# Binder substitutions against a polyketide cyclase family protein

The target is a polyketide cyclase / dehydrase and lipid transport protein from Planctomycetota, possibly a single domain of it.

Target sequence: MKPITFSCEARLGLTPEEIARLILDLDRWPDFEGYGPLPGIRAAAFEARTPEVVGTVIRVSNTDGSSHTEEVVEWDPERRLRLRMGGFSPPLSRLATGFDETWEFEQGAGLTRVVRSFALHPRSSAGRPFLRLISLLLRRAIARHLRQMKEAGRTDQNPLAPQANEAGRTSGS

Starting minibinder: SSEVLVRKWNQMMAAINADLTPEGDKRAFVSFVESLAASSDPEVQEFLQEIKEVMEEDAGEDDPEELAIIRRIVREAQ

Folding the sequences together gives this model.
């Protein structure tokens, strides 16, 4: 069955290595705010962690009480990272087999061009309309998250940095 | 980020969870779209138009009956 696909891009003041490091910094995952009825991330924790990074599994708890896992399936921090989302709580578990997310990097002129691409895999034809609705919301949520990363890369006090001062830190921005 | 959209979406998800059949899922989806069409909120109407456009991108992969229903709902709301 053909997946539902979309992509978003931005030019960031972070290097690909810095971006890859932030992706593994689970304290930063709640910066993903979602969009409208699409939930943001409340918390993330490693279920499995590998020295190679590939095969690492992260459990995600979302702000609406739903959950899923993300598995690292490709980790080339200078060029491309791939994650497979699965283990969805209901009802999404009945509608989709999984989502694939790809980060692609191209560095130049002191900036990194980042393309984030998604493939949403329906479990059956009955799930396709719901995944199209999700794709609309997810595209907007990803675009928002890229804007946050762009703004954070421009400041001395990066809110995506680990161990940020709690008095100045805000969740999800 | 419309509160109206969030409430209608949550009603759809509750319906999906209450009736675990493909027919029930289709009904929940159509009812959701109908409820958007009945709203006077401009942000909801904009989202409804996006649904039509996204459904049309993979017309060969969609249920033709469901797509025709969505197209009619969107046309009548304009």
């Amino acid at each position: 069955m053909k997946p539902i696909t979309f992509s978003c891009e931005a030019r960031l003041g972070l290097t690909p290595e810095e971006i890859a490091r932030l992706i593994l910094d689970l304290d930063r995952w709640p910066d993903f705010e979602g969009y409208g009825p699409l939930p943001g991330i409340r918390a993330a924790a490693f279920e499995a962690r590998t020295p190679e990074v590939v095969g690492t599994v992260i459990r995600v708890s979302n702000t609406d009480g739903s959950s899923h896992t993300e598995e690292v399936v490709e980790w080339d921090p200078e060029r491309r990272l791939r994650l497979r989302m699965g283990g969805f709580s209901p009802p999404l578990s009945r509608l989709a087999t999984g989502f694939d997310e790809t980060w692609e990097f191209e560095q130049g002129a002191g900036l990194t061009r980042v393309v984030r691409s998604f493939a949403l895999h329906p479990r059956s034809s009955a799930g396709r309309p719901f995944l199209r609705l999700i794709s609309l919301l997810l595209r907007r949520a990803i675009a928002r998250h890229l804007r946050q990363m762009k703004e954070a890369g421009r400041t001395d006090q990066n809110p995506l940095a680990p161990q940020a001062n709690e008095a100045g830190r805000t969740s999800g921005s | 980020s419309s509160e109206v959209l969030v409430r209608k979406w949550n009603q759809m998800m509750a319906a999906i969870n209450a009736d675990l059949t493909p027919e029930g899922d289709k009904r929940a989806f159509v009812s959701f779209v109908e409820s958007l069409a009945a709203s006077s909120d401009p942000e909801v109407q904009e989202f409804l138009q996006e649904i039509k456009e996204v459904m049309e991108e993979d017309a060969g992969e969609d249920d033709p009956e469901e797509l025709a229903i969505i197209r009619r709902i969107v046309r009548e709301a304009q």

All structures and binding outcomes here are computed predictions, and none has been measured.

## 1. V6G and M13Y

In the binder's first helix, Val6 rests against target Gly36 and Pro37, while Met13 grazes target Pro91. Do V6G and M13Y together weaken predicted binding?

Result: Yes, greatly. Tyr13 settles against target Pro91, but Gly6 hardly reaches Pro37. Glycine removes a nonpolar side chain and tends to destabilize helices, a plausible cause, although either substitution could be responsible.

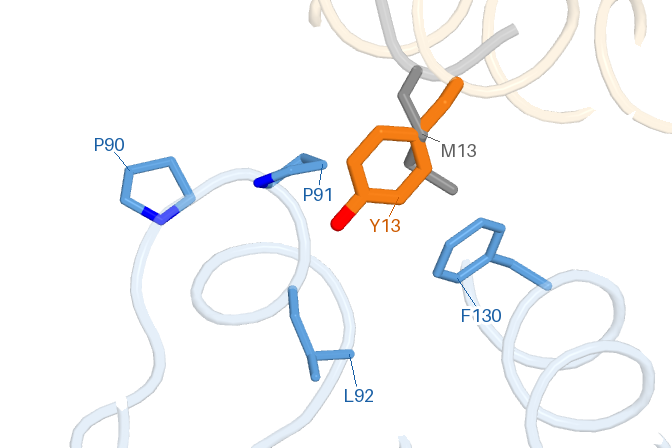
M13Y, with the old side chain in gray, the new one in orange, and target Pro90, Pro91, Leu92 and Phe130 in blue. Each close-up shows one of several predicted models, with close polar atoms joined by dashes; the text counts only contacts that most of the models share.

## 2. N17A and E50G

Binder Asn17, in helix 1, touches target Pro91. Glu50, in helix 3, lies against target Leu136 and forms a salt bridge with Arg140. Is the candidate with N17A and E50G predicted to be weaker or stronger?

Result: Neither, and the starting design remains the parent sequence. Both contacts fade and the salt bridge disappears, suggesting that they are dispensable, unless the substitutions offset each other.

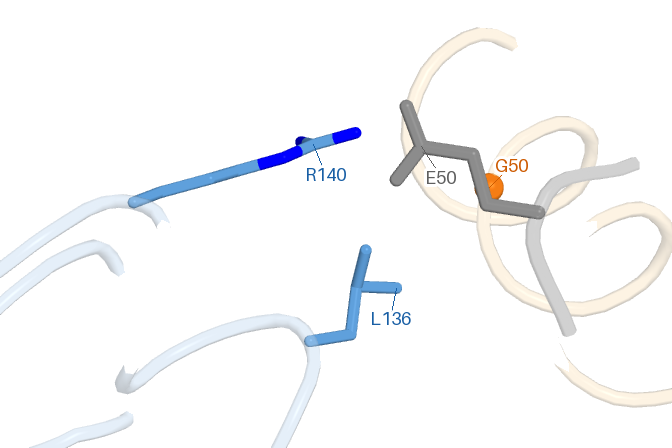
E50G beside target Leu136 and Arg140.

## 3. T21L

Thr21, in the loop after the binder's first helix, only brushes target Arg94. Does T21L weaken the modelled interaction?

Result: Yes, it weakens it. Leu21 makes equally little contact with target Arg94, so the contacts do not explain the loss.

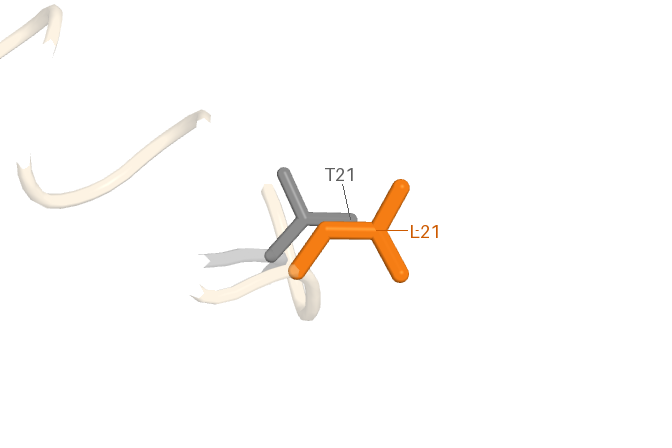
T21L, with no target residue near enough to draw.

## 4. M55K

Binder Met55, in helix 3, leans on target Arg132. Is M55K a gain, a loss or neutral for predicted binding?

Result: Neutral, and it is not kept. Lys55 has no lasting target contact, but binder Glu66 gains salt bridges with target Arg128 and Arg132, which may compensate.

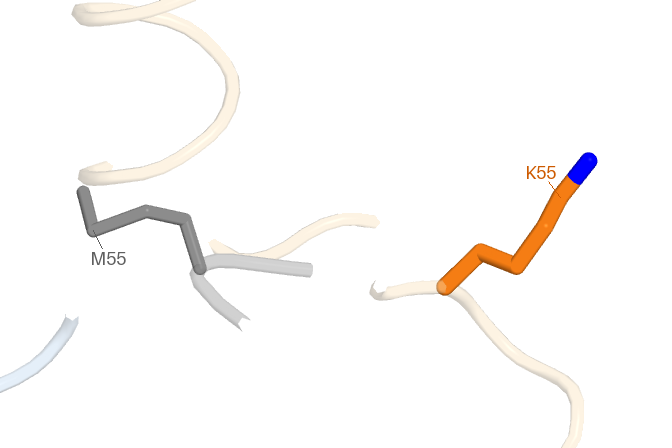
M55K, with the old binder overlaid on the new pose and no target residue within drawing range.

## 5. L5V

Binder Leu5, in helix 1, sits against target Pro37. Is L5V expected to improve binding, or is it a liability?

Result: It is a large predicted liability. Val5 still meets target Pro37. Binder Glu61 gains a salt bridge to target Lys2, but binder Met12 and Asp62 lose their links to target Leu133 and Arg132, respectively. Shorter, beta-branched valine may seat the helix differently.

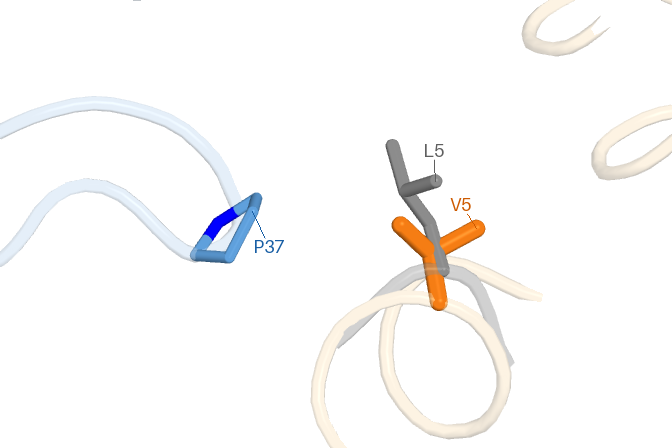
L5V next to target Pro37.

## 6. E50R

Binder Glu50 touches target Leu136 and pairs with the positive charge of Arg140. Does E50R weaken predicted binding?

Result: Yes, severely. Arg50 retains the contact with target Leu136 but brings its own positive charge close to Arg140. Since the candidate containing glycine here is tolerated, repulsion or added bulk is a likelier cause than the missing salt bridge.

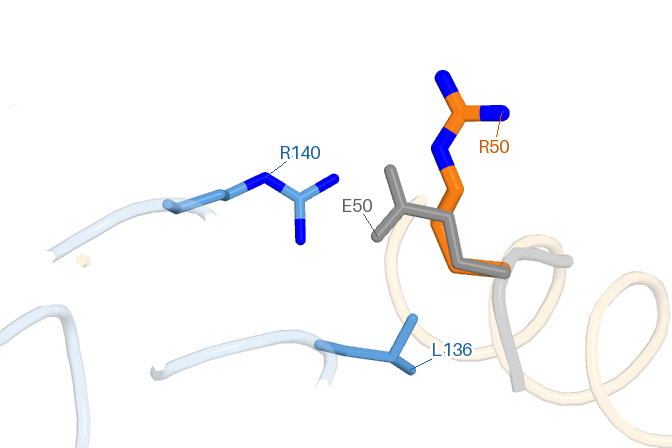
E50R with target Leu136 and Arg140.

## 7. I16V and D25L

Binder Ile16, in helix 1, contacts target Pro91 and Phe130 and has a backbone hydrogen bond with Arg94. Asp25, in helix 2, forms a salt bridge with target Arg94 and touches Phe130. Weaker or stronger: the candidate with I16V and D25L?

Result: Stronger, as predicted from the structure, and both substitutions enter the parent sequence. Val16 and Leu25 each contact target Leu95 and Phe130, and Leu25 also reaches target Ala126. Their polar links to target Arg94 are gone, suggesting that this patch rewards nonpolar coverage. This candidate alone cannot divide the credit.

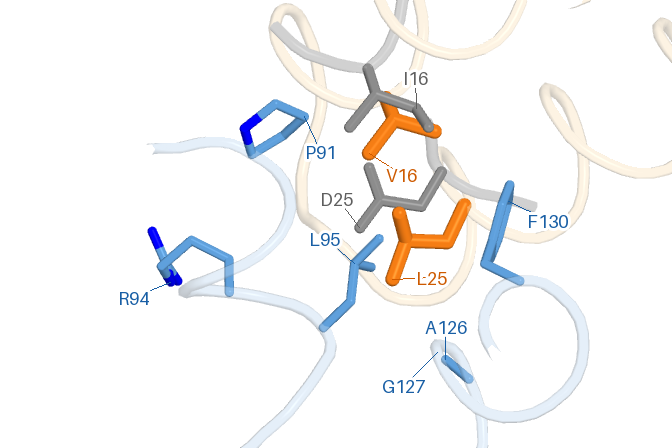
I16V and D25L among target Pro91, Arg94, Leu95, Ala126 and Phe130.

## 8. E66L

Binder Glu66, in helix 4, makes only glancing contact with target Pro129. Does E66L weaken the interaction?

Result: No, the predicted interaction tightens, and E66L joins I16V and D25L in the parent sequence. Leu66 rests on target Pro129, and binder Glu61 gains contact with target Arg128. Leucine probably suits the nonpolar proline ring better than a carboxylate does.

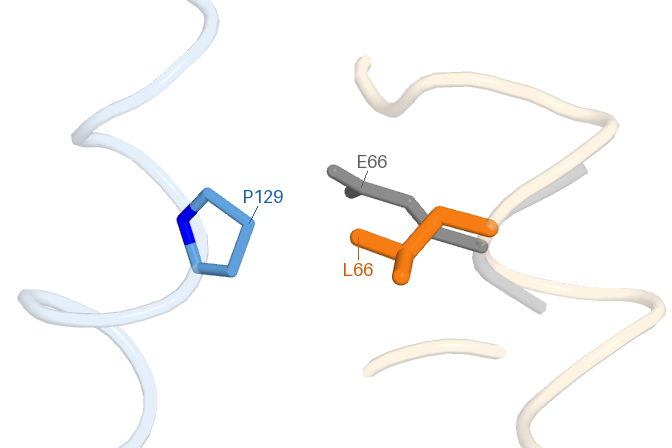
E66L beside target Pro129.

## 9. D62M

Asp62, in the loop after binder helix 3, forms salt bridges with target Arg128 and Arg132. Is D62M a predicted gain, a loss or neutral?

Result: Neutral, so Asp62 stays. Met62 gives up the salt bridges and lies against target Pro129, apparently an even trade of charge pairing for nonpolar contact.

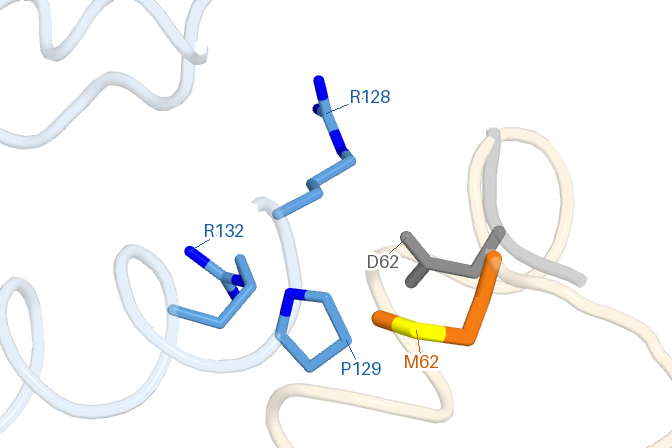
D62M near target Arg128, Pro129 and Arg132.

## 10. N17Y and I51V

Binder Asn17 touches target Pro91, and Ile51, in helix 3, meets target Leu133. Do N17Y and I51V improve predicted binding, or are they a liability?

Result: Neither, and they are not retained. Tyr17 spans target Pro90 and Pro91. Val51 still reaches target Leu133, now joined by binder Phe47, which may make up for the smaller side chain.

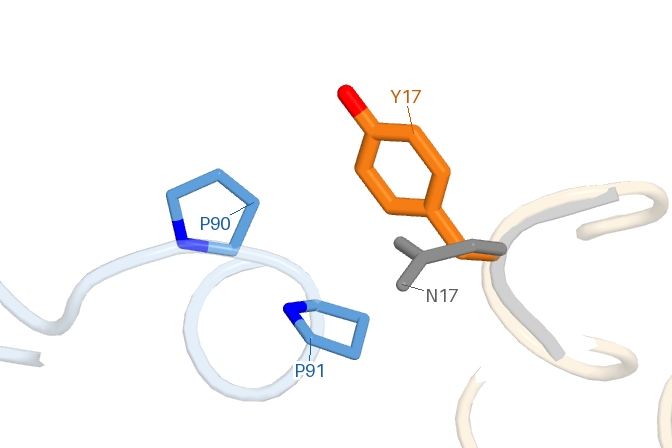
N17Y alongside target Pro90 and Pro91.

## 11. V54I

Binder Val54, in helix 3, nestles against target Arg132 and Leu136. Does V54I weaken binding?

Result: No, predicted binding looks unaffected, and Val54 stays. Ile54 keeps those contacts and adds a backbone hydrogen bond with target Arg132, while binder Leu25 loses target Leu95. These changes may cancel.

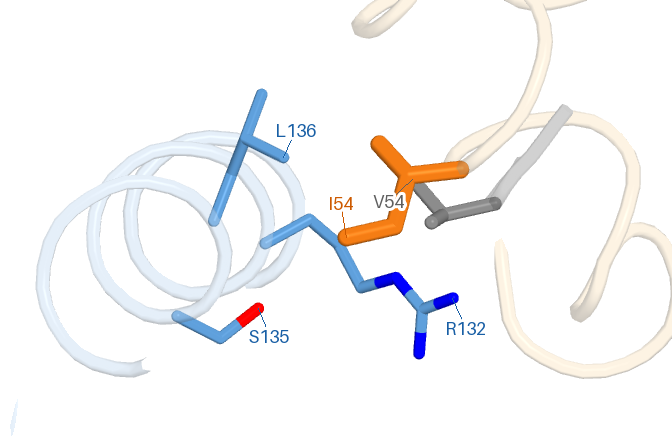
V54I with target Arg132, Ser135 and Leu136.

## 12. W9E

Binder Trp9, in helix 1, lies among target Pro37, Leu133, Ile134 and Leu137. Is the candidate with W9E weaker or stronger?

Result: Much weaker in the prediction. Glu9 keeps only target Pro37, which binder Leu5 and Val6 no longer touch. Replacing a broad aromatic ring with a charge probably leaves this hydrophobic patch poorly covered.

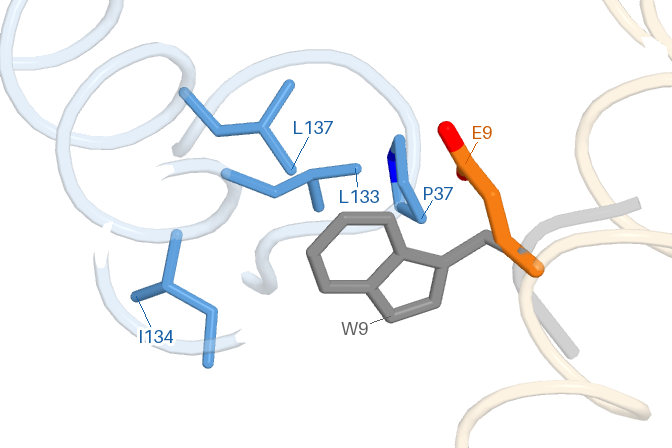
W9E amid target Pro37, Leu133, Ile134 and Leu137.

## 13. V6T

Binder Val6 contacts the target loop at Gly36 and Pro37. Does V6T weaken the modelled interaction?

Result: No, it is essentially unaffected, and the parent sequence stands. Thr6 loses target Gly36 but holds Pro37. Threonine has nearly the shape of valine, which may preserve support that glycine cannot give.

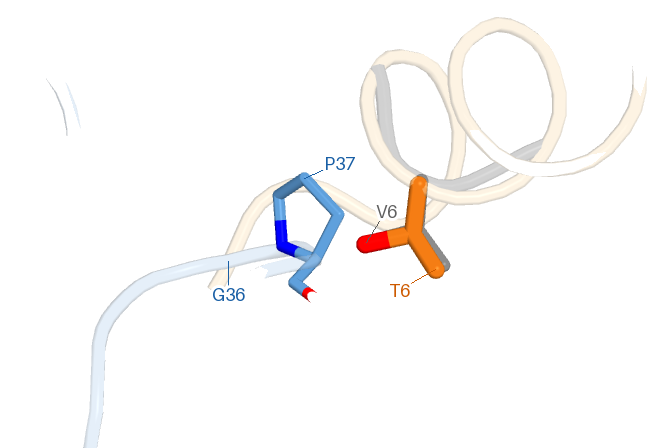
V6T next to target Gly36 and Pro37.

## 14. W9I

Binder Trp9 spans the target's loop residue Pro37 and its helical Leu133, Ile134 and Leu137. Should W9I be labelled gain, loss or neutral?

Result: A large predicted loss. Ile9 reaches only target Pro37 and Leu137, and binder Leu5 and Val6 again lose the target loop. New contacts elsewhere do not rescue it. Hydrophobicity alone seems insufficient without tryptophan's size and shape.

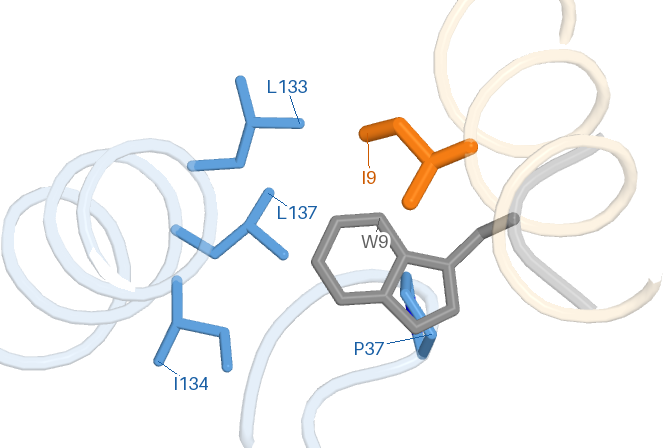
W9I with target Pro37, Leu133, Ile134 and Leu137.

## 15. N17F and L20D

Binder Asn17 meets target Pro91, and Leu20, in the following loop, leans on target Arg94. Are N17F and L20D a predicted improvement or a liability?

Result: Neither, and the pair is not carried forward. Phe17 shifts to target Pro90, while Asp20 stays against Arg94 and adds a salt bridge. If exposed to water, that bridge may be worth little.

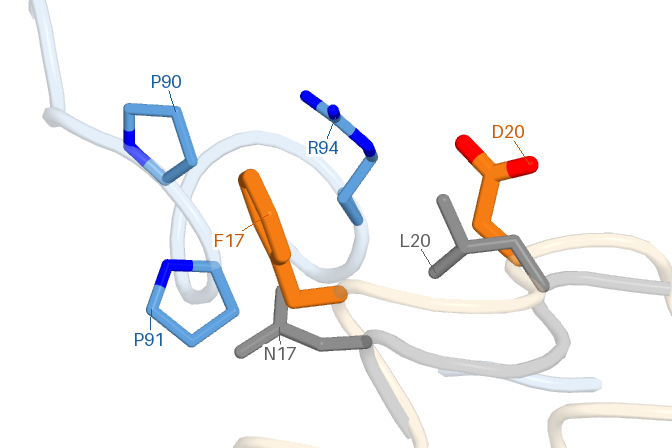
N17F and L20D near target Pro90, Pro91 and Arg94.

## 16. L25D

Binder Leu25 covers target Leu95, Ala126 and Phe130. Does L25D, which restores the starting residue, weaken predicted binding?

Result: Yes, by a wide margin. Asp25 regains the salt bridge with target Arg94 but abandons the nonpolar patch, and several helix 1 contacts slip. This substitution isolates position 25 and suggests that leucine accounts for much of the gain in candidate 7.

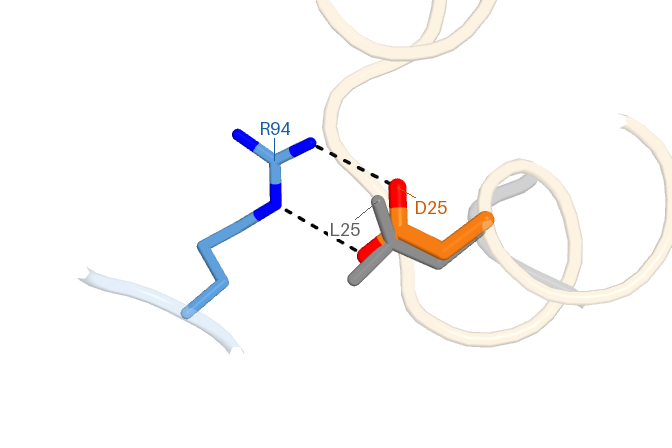
L25D beside target Arg94, with the old binder overlaid on the new pose.

## 17. I51V and D58E

Binder Ile51 touches target Leu133, while Asp58, in the loop after helix 3, forms salt bridges with target Lys2, Arg128 and Arg132. Is predicted binding weaker or stronger with I51V and D58E?

Result: Neither, so the parent sequence is unchanged. Val51 keeps target Leu133, and Glu58 pairs with the target arginines but not Lys2. Preserving each side chain's character appears sufficient.

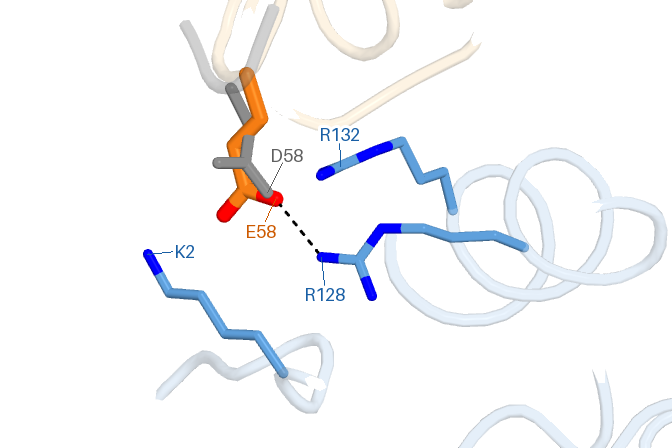
D58E with target Lys2, Arg128 and Arg132.

## 18. E50Y

Binder Glu50 still rests on target Leu136 and pairs with Arg140. Does E50Y weaken the modelled interaction?

Result: Yes, it does. Tyr50 touches both target residues and hydrogen-bonds to Arg140, but binder Val6, Met12 and Phe47 lose contact with target Gly36, Leu133 and Leu136, respectively. Given the tolerance for glycine in candidate 2, the bulky ring may be disturbing the fit.

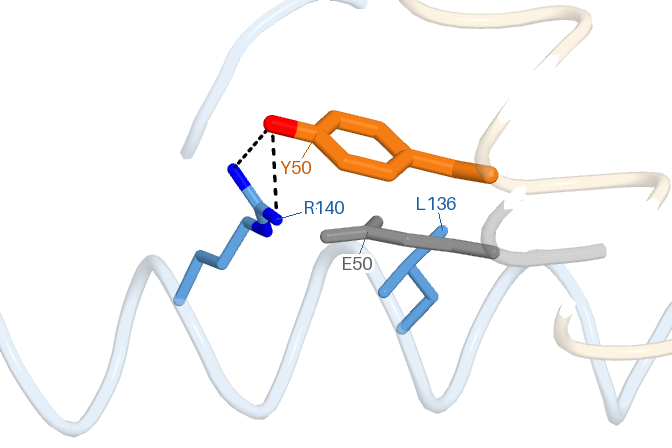
E50Y alongside target Leu136 and Arg140.

## What this target wants from a binder

The best design is candidate 8, which carries I16V, D25L and E66L. Its interface is confidently modelled, and its predicted binding is far better than that of the starting design.

Final sequence: SSEVLVRKWNQMMAAVNADLTPEGLKRAFVSFVESLAASSDPEVQEFLQEIKEVMEEDAGEDDPELLAIIRRIVREAQ

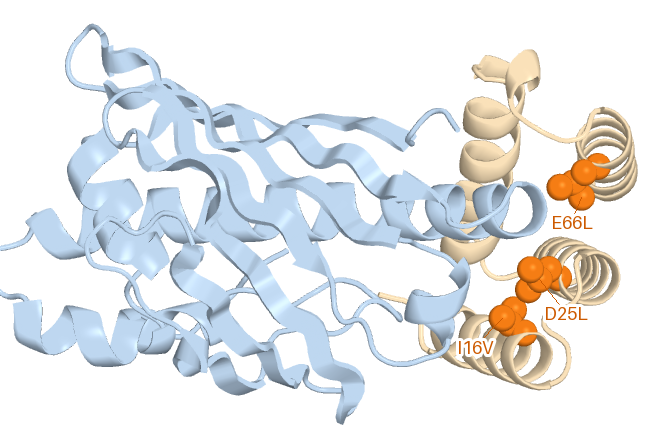
The final complex, with the target in pale blue, the binder in pale orange, and the I16V, D25L and E66L side chains as orange spheres.

The predictions favor broad nonpolar coverage. At binder position 9 they favor tryptophan, reaching from target Pro37 to Leu133, Ile134 and Leu137. Beside it, leucine at 5 and valine or threonine at 6 support the target loop. Leucine is also favored at 25, against target Leu95, Ala126 and Phe130, and at 66, against target Pro129. Binder Met12, Phe29, Phe32 and Phe47 add hydrophobic contacts, although no candidate tests them.

Acidic side chains at binder positions 50, 58 and 62 complement the target's arginines, but individual salt bridges appear replaceable. Binder positions 17, 20, 51, 54 and 55 accept the substitutions tried, some only in pairs, without predicted gain.

The predictions disfavor shrinking binder Trp9 or Leu5, returning aspartate to 25, placing arginine or tyrosine at 50, putting leucine at 21, and combining glycine at 6 with tyrosine at 13.